# Fitting a minibinder to a ProQ/FinO domain

The binder covers a mostly helical face of its target, a ProQ/FinO domain-containing protein from Enterobacteriaceae. One helix, acidic at its start and lined with small side chains, runs through this surface, flanked by the N-terminus and a later helix.

Target sequence: MEKVKSLFPHLRAESGGFLPLKIGITNDFAAFLTEHPETELTLDEWSCAISCITTRQVYLLRTAVAGIPRYGLDGLPAGQVSECDAQNARRWLAVREKQKLKMKTMQEQTASTEKIER

Starting binder, 88 residues: SLKIIIKEIKEYIINFLRSQGVSEKDIESSKKKFDIMMKMADETPEDIMHAGQVFLHHVLMKFGLGENMEEDQFDLYVFQNKVVKENQ

Backbone model:
């Protein structure tokens, strides 16, 4: 994560976390690597980092509203959050909240937890 | 230590994949992706657990094991509590 933050600090909000990212930004990173072969971050590492970034609570909250700008590798606006994407973000937020409640209930009821924890 | 937590998450998910009949070739590929996922996580227990959930979701979708994400996802929160109690 620190390498992504170091390479692209302009993709981070002042309040912390990443801004909504351009659709297809991984393809842009692949092109960036072709032009900057000295880069110490692989495409696989980038993809793993992006998967973590885009599923974080703060990111999901930022993308839960349609019309919010997305940003490309150059830090310039490149599209916006669609209503479809905002609905997906809201679905993910609801799933995570339900999982938090289910985990709390399972901790209070040890039988189900014991099956998973073995 | 974070290394212990990472190791336990990896063993749990990989053992789950074996129990579901995933081939050893696919398991080795999955281990490599897990290691990259953990390398890219921030060095905090919270981000390590988040990266573990992201990886679990990825492998559940890849191998067709996730019919209900709420019921099939790795319970990292309960796992973390167990590790903390054993280290007290």
């Amino acid at each position: 994560m620190e390498k992504v933050k170091s390479l692209f600090p302009h993709l981070r909000a002042e309040s912390g976390g990443f801004l909504p990212l351009k659709i297809g930004i991984t393809n842009d990173f692949a092109a960036f690597l072709t032009e900057h072969p000295e880069t110490e971050l692989t495409l696989d590492e980038w993809s793993c980092a992006i998967s973590c970034i885009t599923t974080r609570q703060v990111y999901l909250l930022r993308t839960a509203v349609a019309g919010i700008p997305r940003y490309g590798l150059d830090g310039l606006p490149a599209g916006q959050v669609s209503e479809c994407d905002a609905q997906n973000a809201r679905r993910w937020l609801a799933v995570r909240e339900k999982q938090k409640l289910k985990m709390k209930t399972m901790q209070e009821q040890t039988a189900s937890t014991e099956k998973i924890e073995r | 230590s974070l290394k212990i937590i990472i190791k336990e998450i990896k063993e749990y998910i990989i053992n789950f994949l074996r129990s579901q009949g995933v081939s050893e070739k696919d398991i080795e590929s999955s281990k490599k992706k897990f290691d990259i996922m953990m390398k890219m996580a921030d060095e905090t227990p919270e981000d390590i657990m988040h990266a573990g959930q992201v990886f679990l979701h990825h492998v559940l979708m890849k191998f067709g094991l996730g019919e209900n994400m709420e019921e099939d996802q790795f319970d990292l929160y309960v796992f973390q509590n167990k590790v903390v109690k054993e280290n007290q």

All structures and effects here are computed, by comparing predicted interfaces, and none is measured.

Initially, binder helix 2 lies across target Asp44, Glu45, Cys48, Ala49 and Cys52. Binder Asp42, in the following loop, and Asp47, in helix 3, both pair with target Arg56, while helices 3 and 4 touch target Trp92. Each step makes substitutions in the template, the best binder so far.

## Step 1: Tyr12Val and Lys39Tyr

Binder Tyr12, in helix 1, has no steady target contact, while Lys39, in helix 2, forms a salt bridge with target Glu45. Should the binder carry both substitutions, its predicted affinity falls sharply. No reliable pose emerges. Tyrosine cannot supply the charge, but shrinking residue 12 could also disturb the fold.

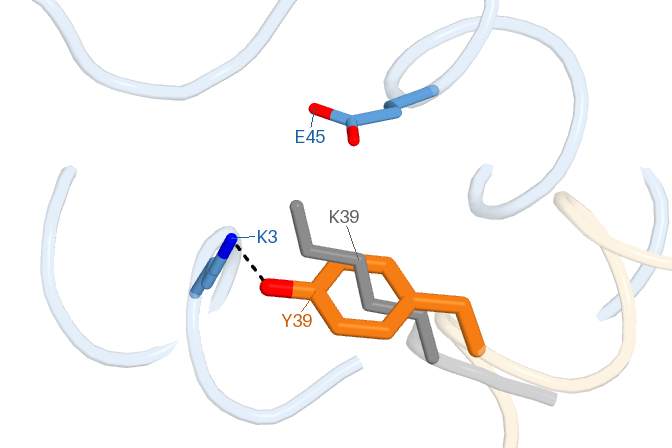
Lys39Tyr near target Lys3 and Glu45, with the old side chain gray, the new one orange and target residues blue. Here and below, any dashes link polar atoms that lie close in one sampled model; only those that persist from model to model count as bonds in the text.

## Step 2: Lys39Arg, Met40Lys, His57Ile and Phe79His

Next to binder Lys39, Met40 rests on target Glu45 and Ala49 and shares a backbone hydrogen bond with target Met1. Binder His57 leans on target Trp92, and Phe79 has no steady partner. This variant's modelled grip is far looser than before, and its placement is uncertain. Arginine preserves the charge at 39, but lysine at 40 may be costly to bury.

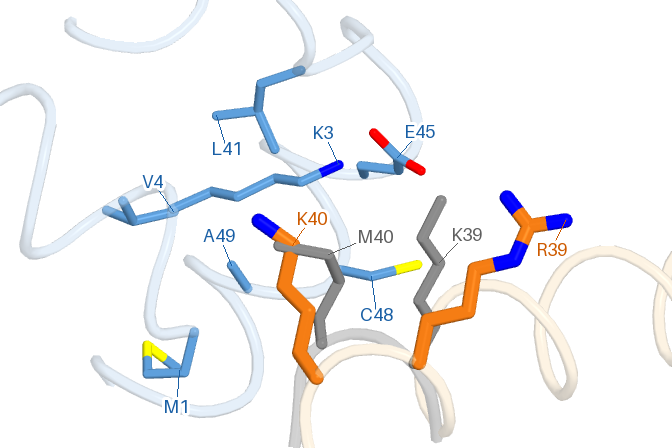
Met40Lys and Lys39Arg overlaid on the template's pose, near target Met1, Glu45, Cys48 and Ala49.

## Step 3: Lys39Glu and Val54Ala

Binder Lys39 pairs with target Glu45, and Val54, in helix 3, touches target Ser51. The variant is expected to bind less tightly than the template. In a shifted pose, Glu39 has no steady contact, Ala54 meets target Thr55, and binder Asp42 loses target Arg56. Repulsion between the glutamates may contribute.

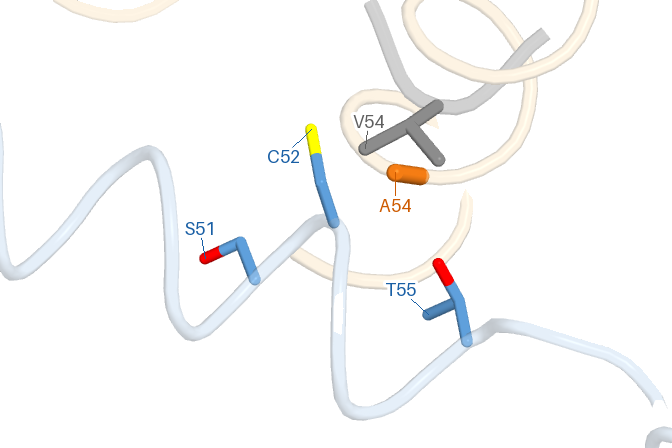
Val54Ala beside target Ser51, Cys52 and Thr55.

## Step 4: Tyr12Gln, Ala41Pro, Asp42Ala and Lys82Gln

Of these binder residues, only Asp42 engages the target, bridging to Arg56 while lying near the like-charged Glu2. Carrying all four, the binder is predicted to bind far worse, with no dependable pose. Alanine removes the bridging charge, and proline may distort the loop.

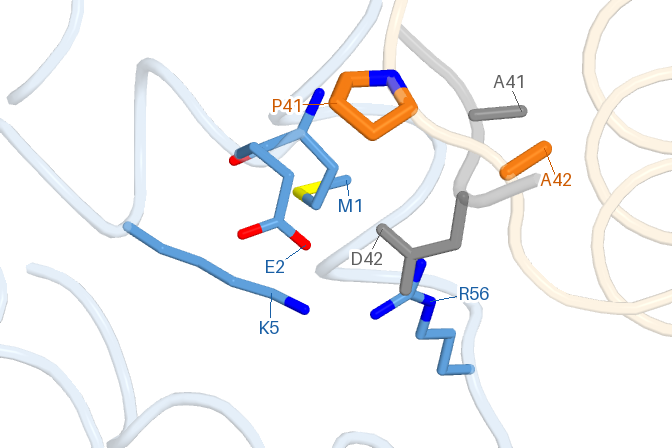
Asp42Ala and Ala41Pro overlaid on the template's pose, near target Met1, Glu2, Lys5 and Arg56.

## Step 5: Ala51Asp and Glu70Lys

Binder Ala51, in helix 3, grazes target Cys52, and Glu70, in helix 4, brushes target Val95 and Lys98. Introducing the pair greatly lowers computed binding and leaves the pose unresolved. Aspartate may fit poorly beside the cysteine, and the new lysine may repel target Lys98.

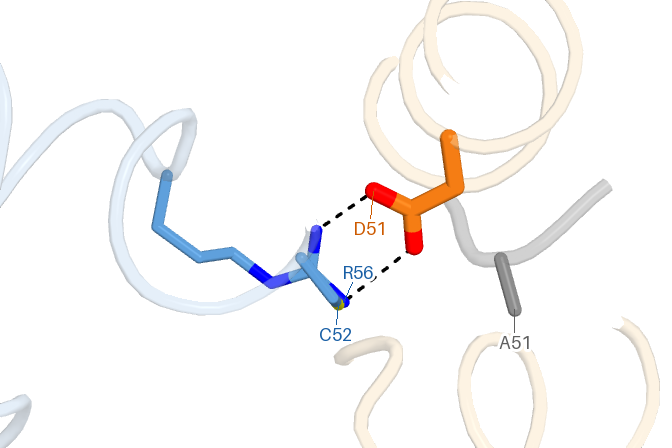
Ala51Asp near target Cys52 and Arg56.

## Step 6: Ala51Leu and Tyr77His

Binder Ala51 only just reaches target Cys52, and Tyr77, in helix 4, makes no steady contact. With these substitutions, predicted affinity falls. Leu51 does settle against the cysteine, and His77 stays free, but the pose moves. Binder Met40 gains contacts, while Ile36 loses target Asp44, Met37 loses target Cys48, and the Lys39 bridge breaks. The bulkier leucine may displace helix 2. The starting design remains the template.

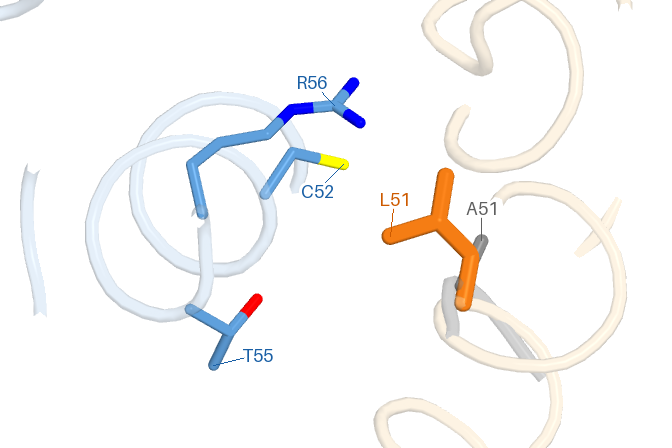
Ala51Leu beside target Cys52, Thr55 and Arg56, with the old binder overlaid on the new pose.

## Step 7: Glu43Lys, His50Asn, Val54Thr and His58Gln

Binder His50 lies against target Cys52, Thr55 and Arg56, hydrogen bonding to Thr55, Arg96 and the Cys52 backbone. Binder Val54 touches target Ser51, while Glu43 and His58 lack steady partners. The variant's modelled grip is tighter than before, and it becomes the template.

The pose adjusts, and the smaller Asn50 keeps all three hydrogen bonds. Thr54, shaped like valine but bearing a hydroxyl, keeps the Ser51 contact and bonds to target Thr55. Gln58 bonds to target Ser51, and Lys43 stays free. Matching the target's hydroxyls with polar partners probably helps, though no single substitution can be credited.

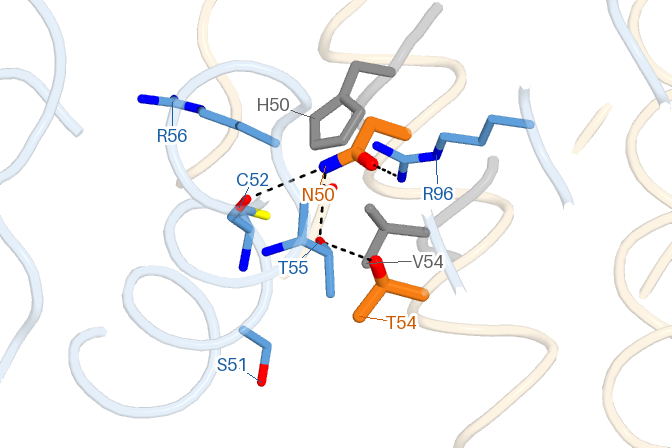
His50Asn and Val54Thr among target Ser51, Cys52, Thr55, Arg56 and Arg96.

## Step 8: Asp42Ser and Asp47Asn

Both binder aspartates form salt bridges with target Arg56, and Asp42 now also pairs with target Lys5 and touches Met1. The variant is expected to bind far less tightly than the template. The pose shifts, and both neutral replacements merely graze the arginine, suggesting that this patch needs negative charge.

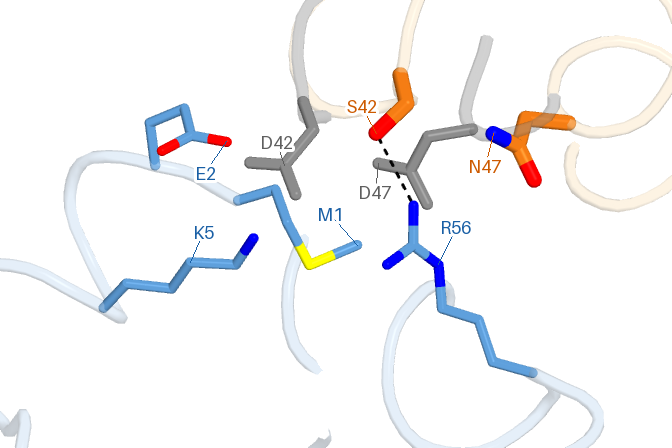
Asp42Ser and Asp47Asn near target Met1, Glu2, Lys5 and Arg56.

## Step 9: Ala41Asn, Asp42Tyr, Gln73Glu and Phe74Gln

In the binder's loop, Ala41 brushes target Cys52 and Asp42 holds its two salt bridges. In helix 4, Gln73 rests on target Val95 and Phe74 grazes target Lys102. Carrying these substitutions, the binder is predicted to bind much worse. Gln74 gains target Gln99 and Lys102 in a shifted pose, but the other three new residues make only glancing contacts. The lost bridges plausibly outweigh that gain.

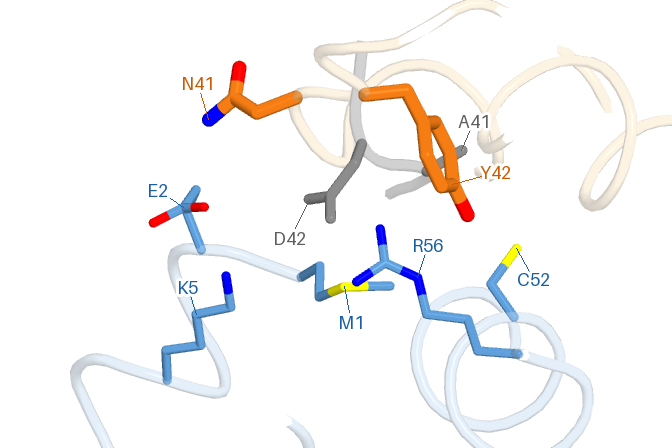
Asp42Tyr and Ala41Asn near target Glu2, Lys5, Cys52 and Arg56.

## Step 10: Met40Gln and Asn81Met

Binder Met40 lies among target Leu41, Glu45, Cys48 and Ala49, its backbone bonded to target Met1. Asn81, in helix 4, has no steady contact. Introducing the pair greatly raises computed binding, and both are carried into the new template.

Gln40, similar in length to methionine, keeps most of that packing and adds a hydrogen bond to the Met1 backbone. Met81 meets target Met103, and as the pose shifts, binder Phe74 and Val78 join it there. Either the new bond or this hydrophobic cluster could drive the gain. The Lys39 salt bridge disappears, so it is evidently dispensable here.

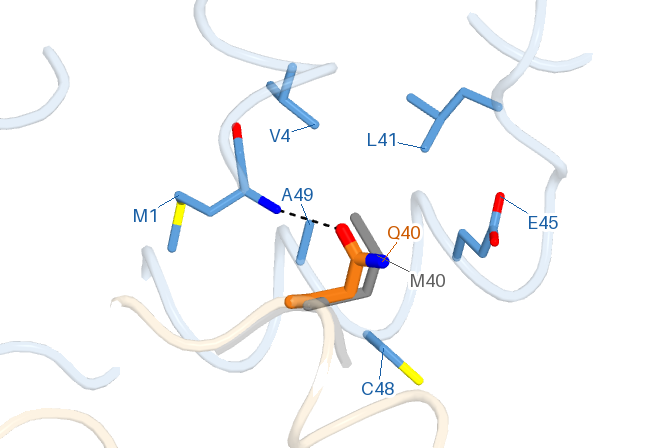
Met40Gln among target Met1, Leu41, Glu45, Cys48 and Ala49.

## Step 11: Asn50His and Thr54Val

These substitutions restore two starting residues. Binder Asn50 bonds to target Thr55 and Arg96, and Thr54 touches target Ser51 and bonds to Thr55. Should the binder revert, its predicted affinity drops steeply. His50 makes more contacts than asparagine, but Val54 cannot hydrogen bond through its side chain, and binder Asp42 loses target Lys5. The Asn50 and Thr54 pair therefore matters, although their separate shares are unknown.

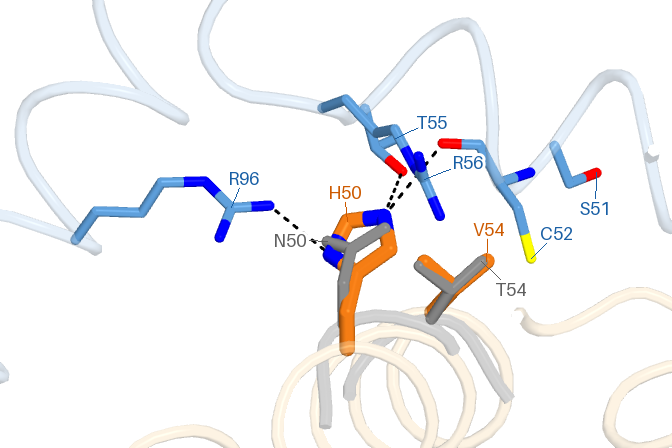
Asn50His and Thr54Val among target Ser51, Cys52, Thr55, Arg56 and Arg96.

## Step 12: Asp26Gln, Ile36Leu, Gln40Asn and Met81Phe

Binder Asp26 has no steady partner, Ile36 covers target Asp44, Glu45 and Cys48, Gln40 bonds to target Met1, and Met81 touches target Met103. The variant's modelled grip is far looser, with no trustworthy pose. Asparagine may be too short at 40, and the new shapes at 36 and 81 may fit poorly.

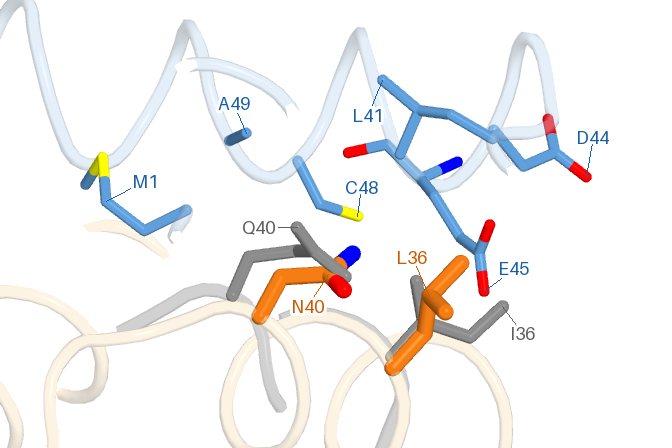
Gln40Asn and Ile36Leu overlaid on the template's pose, near target Met1, Asp44, Glu45 and Cys48.

## Step 13: Phe74Tyr and Tyr77Phe

Both binder rings lie on target Gln99 and Met103, and Phe74 also touches target Lys102. The variant is expected to bind far less tightly, and it cannot be placed reliably. The contacts do not explain why moving one hydroxyl costs so much.

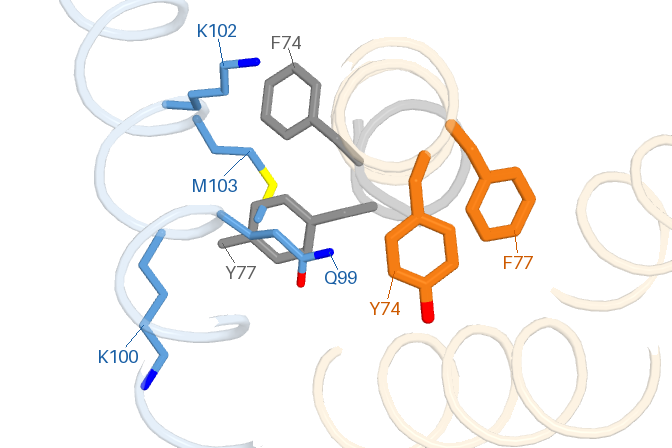
Phe74Tyr and Tyr77Phe near target Gln99, Lys102 and Met103.

## Step 14: Met37Tyr, Asn50His, Thr54Val and Phe74His

Binder Met37 touches target Cys48, Asn50 and Thr54 bond to target Thr55, and Phe74 spans target Gln99, Lys102 and Met103. Carrying the four substitutions, the binder is predicted to bind far worse. Tyr37 adds target Cys52, but His74 keeps only Lys102, and the bonds from binder 50 to Arg96, 54 to Thr55 and 58 to Ser51 vanish. Given step 11, the reverted pair could suffice to explain the loss.

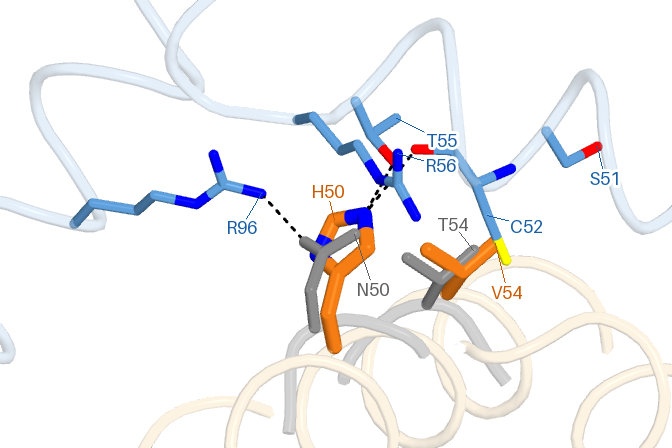
Asn50His and Thr54Val near target Ser51, Cys52, Thr55, Arg56 and Arg96.

## Step 15: Asp42Ser and Phe74Leu

Binder Asp42 bridges target Lys5 and Arg56, while Phe74 lies on the helix bearing target Met103. Introducing the pair strongly lowers computed binding. Ser42 has no steady contact, Leu74 touches target Lys98 and Gln99, and both it and binder Val78 lose Met103. Two anchors appear to weaken together.

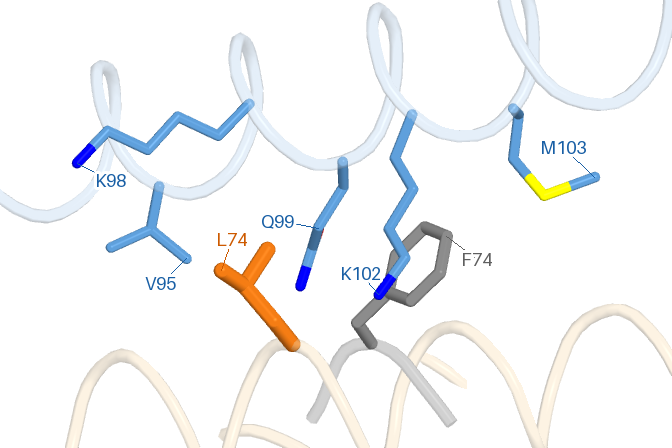
Phe74Leu near target Lys98, Gln99, Lys102 and Met103.

## Step 16: Ala41Lys, Asp47Glu, Ala51Leu and Glu70Asp

Binder Ala41 and Ala51 skim target Cys52, Asp47 pairs with target Arg56, and Glu70 brushes target Val95. With all four substitutions, predicted affinity falls sharply and no clear pose remains. Three side chains grow near Cys52 and Arg56, so crowding is one possibility.

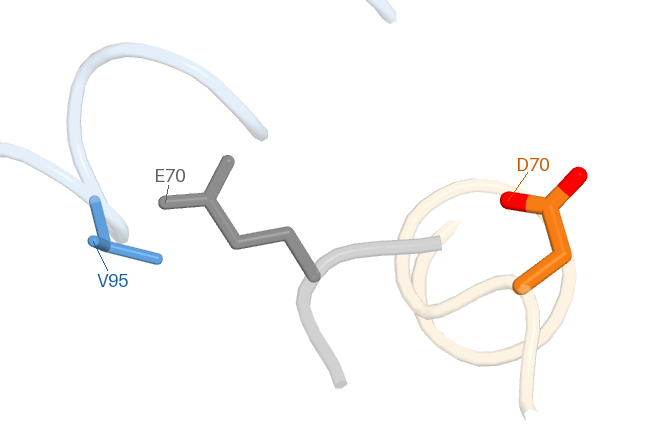
Glu70Asp overlaid on the template's pose, near target Val95.

## Step 17: Glu70Asp and Phe74Tyr

Binder Glu70 scarcely reaches target Val95, whereas Phe74 sits against target Gln99, Lys102 and Met103. The variant's modelled grip is far looser, and its pose is undetermined. Tyrosine's hydroxyl may not fit, or aspartate may weaken helix 4. Each also appears in an earlier variant without a pose, but neither is tested alone.

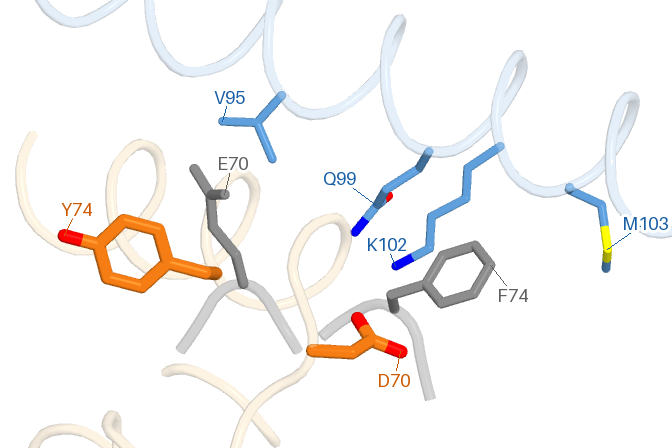
Phe74Tyr and Glu70Asp overlaid on the template's pose, near target Val95, Gln99, Lys102 and Met103.

## What the target asks of a binder

The best design is that of step 10, with Met40Gln, Glu43Lys, His50Asn, Val54Thr, His58Gln and Asn81Met. It is predicted to bind far better than the start, through a confidently modelled interface.

Final binder: SLKIIIKEIKEYIINFLRSQGVSEKDIESSKKKFDIMMKQADKTPEDIMNAGQTFLHQVLMKFGLGENMEEDQFDLYVFQMKVVKENQ

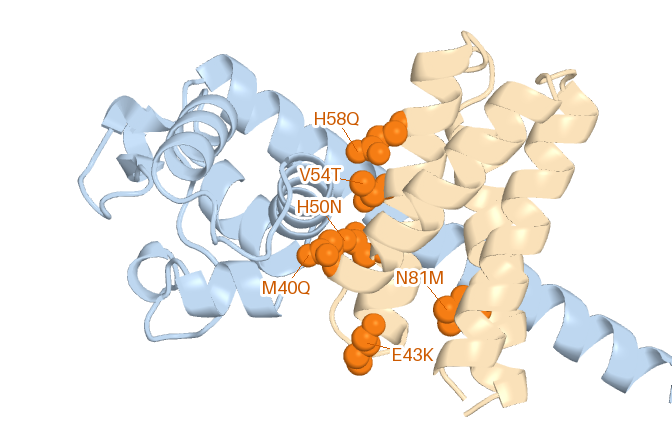
The final complex, with the target pale blue, the binder pale orange and substituted side chains as orange spheres.

The predictions favor binder Lys33, Ile36 and Met37 packed around target Cys48, a glutamine at 40 that reaches the target's Met1 backbone, and aspartates at 42 and 47 facing target Arg56. In helix 3 they favor neutral hydrogen-bonding side chains: Asn50, Thr54 and Gln58 against target Ser51, Thr55 and Arg96, with His57 resting on target Trp92. In helix 4 they favor largely hydrophobic Phe74, Tyr77, Val78 and Met81 around target Met103.

Because substitutions come in groups, the warnings are inferences. The predictions argue against neutralizing binder Asp42, enlarging Ala41 or Ala51, replacing Phe74, and restoring histidine and valine together at 50 and 54.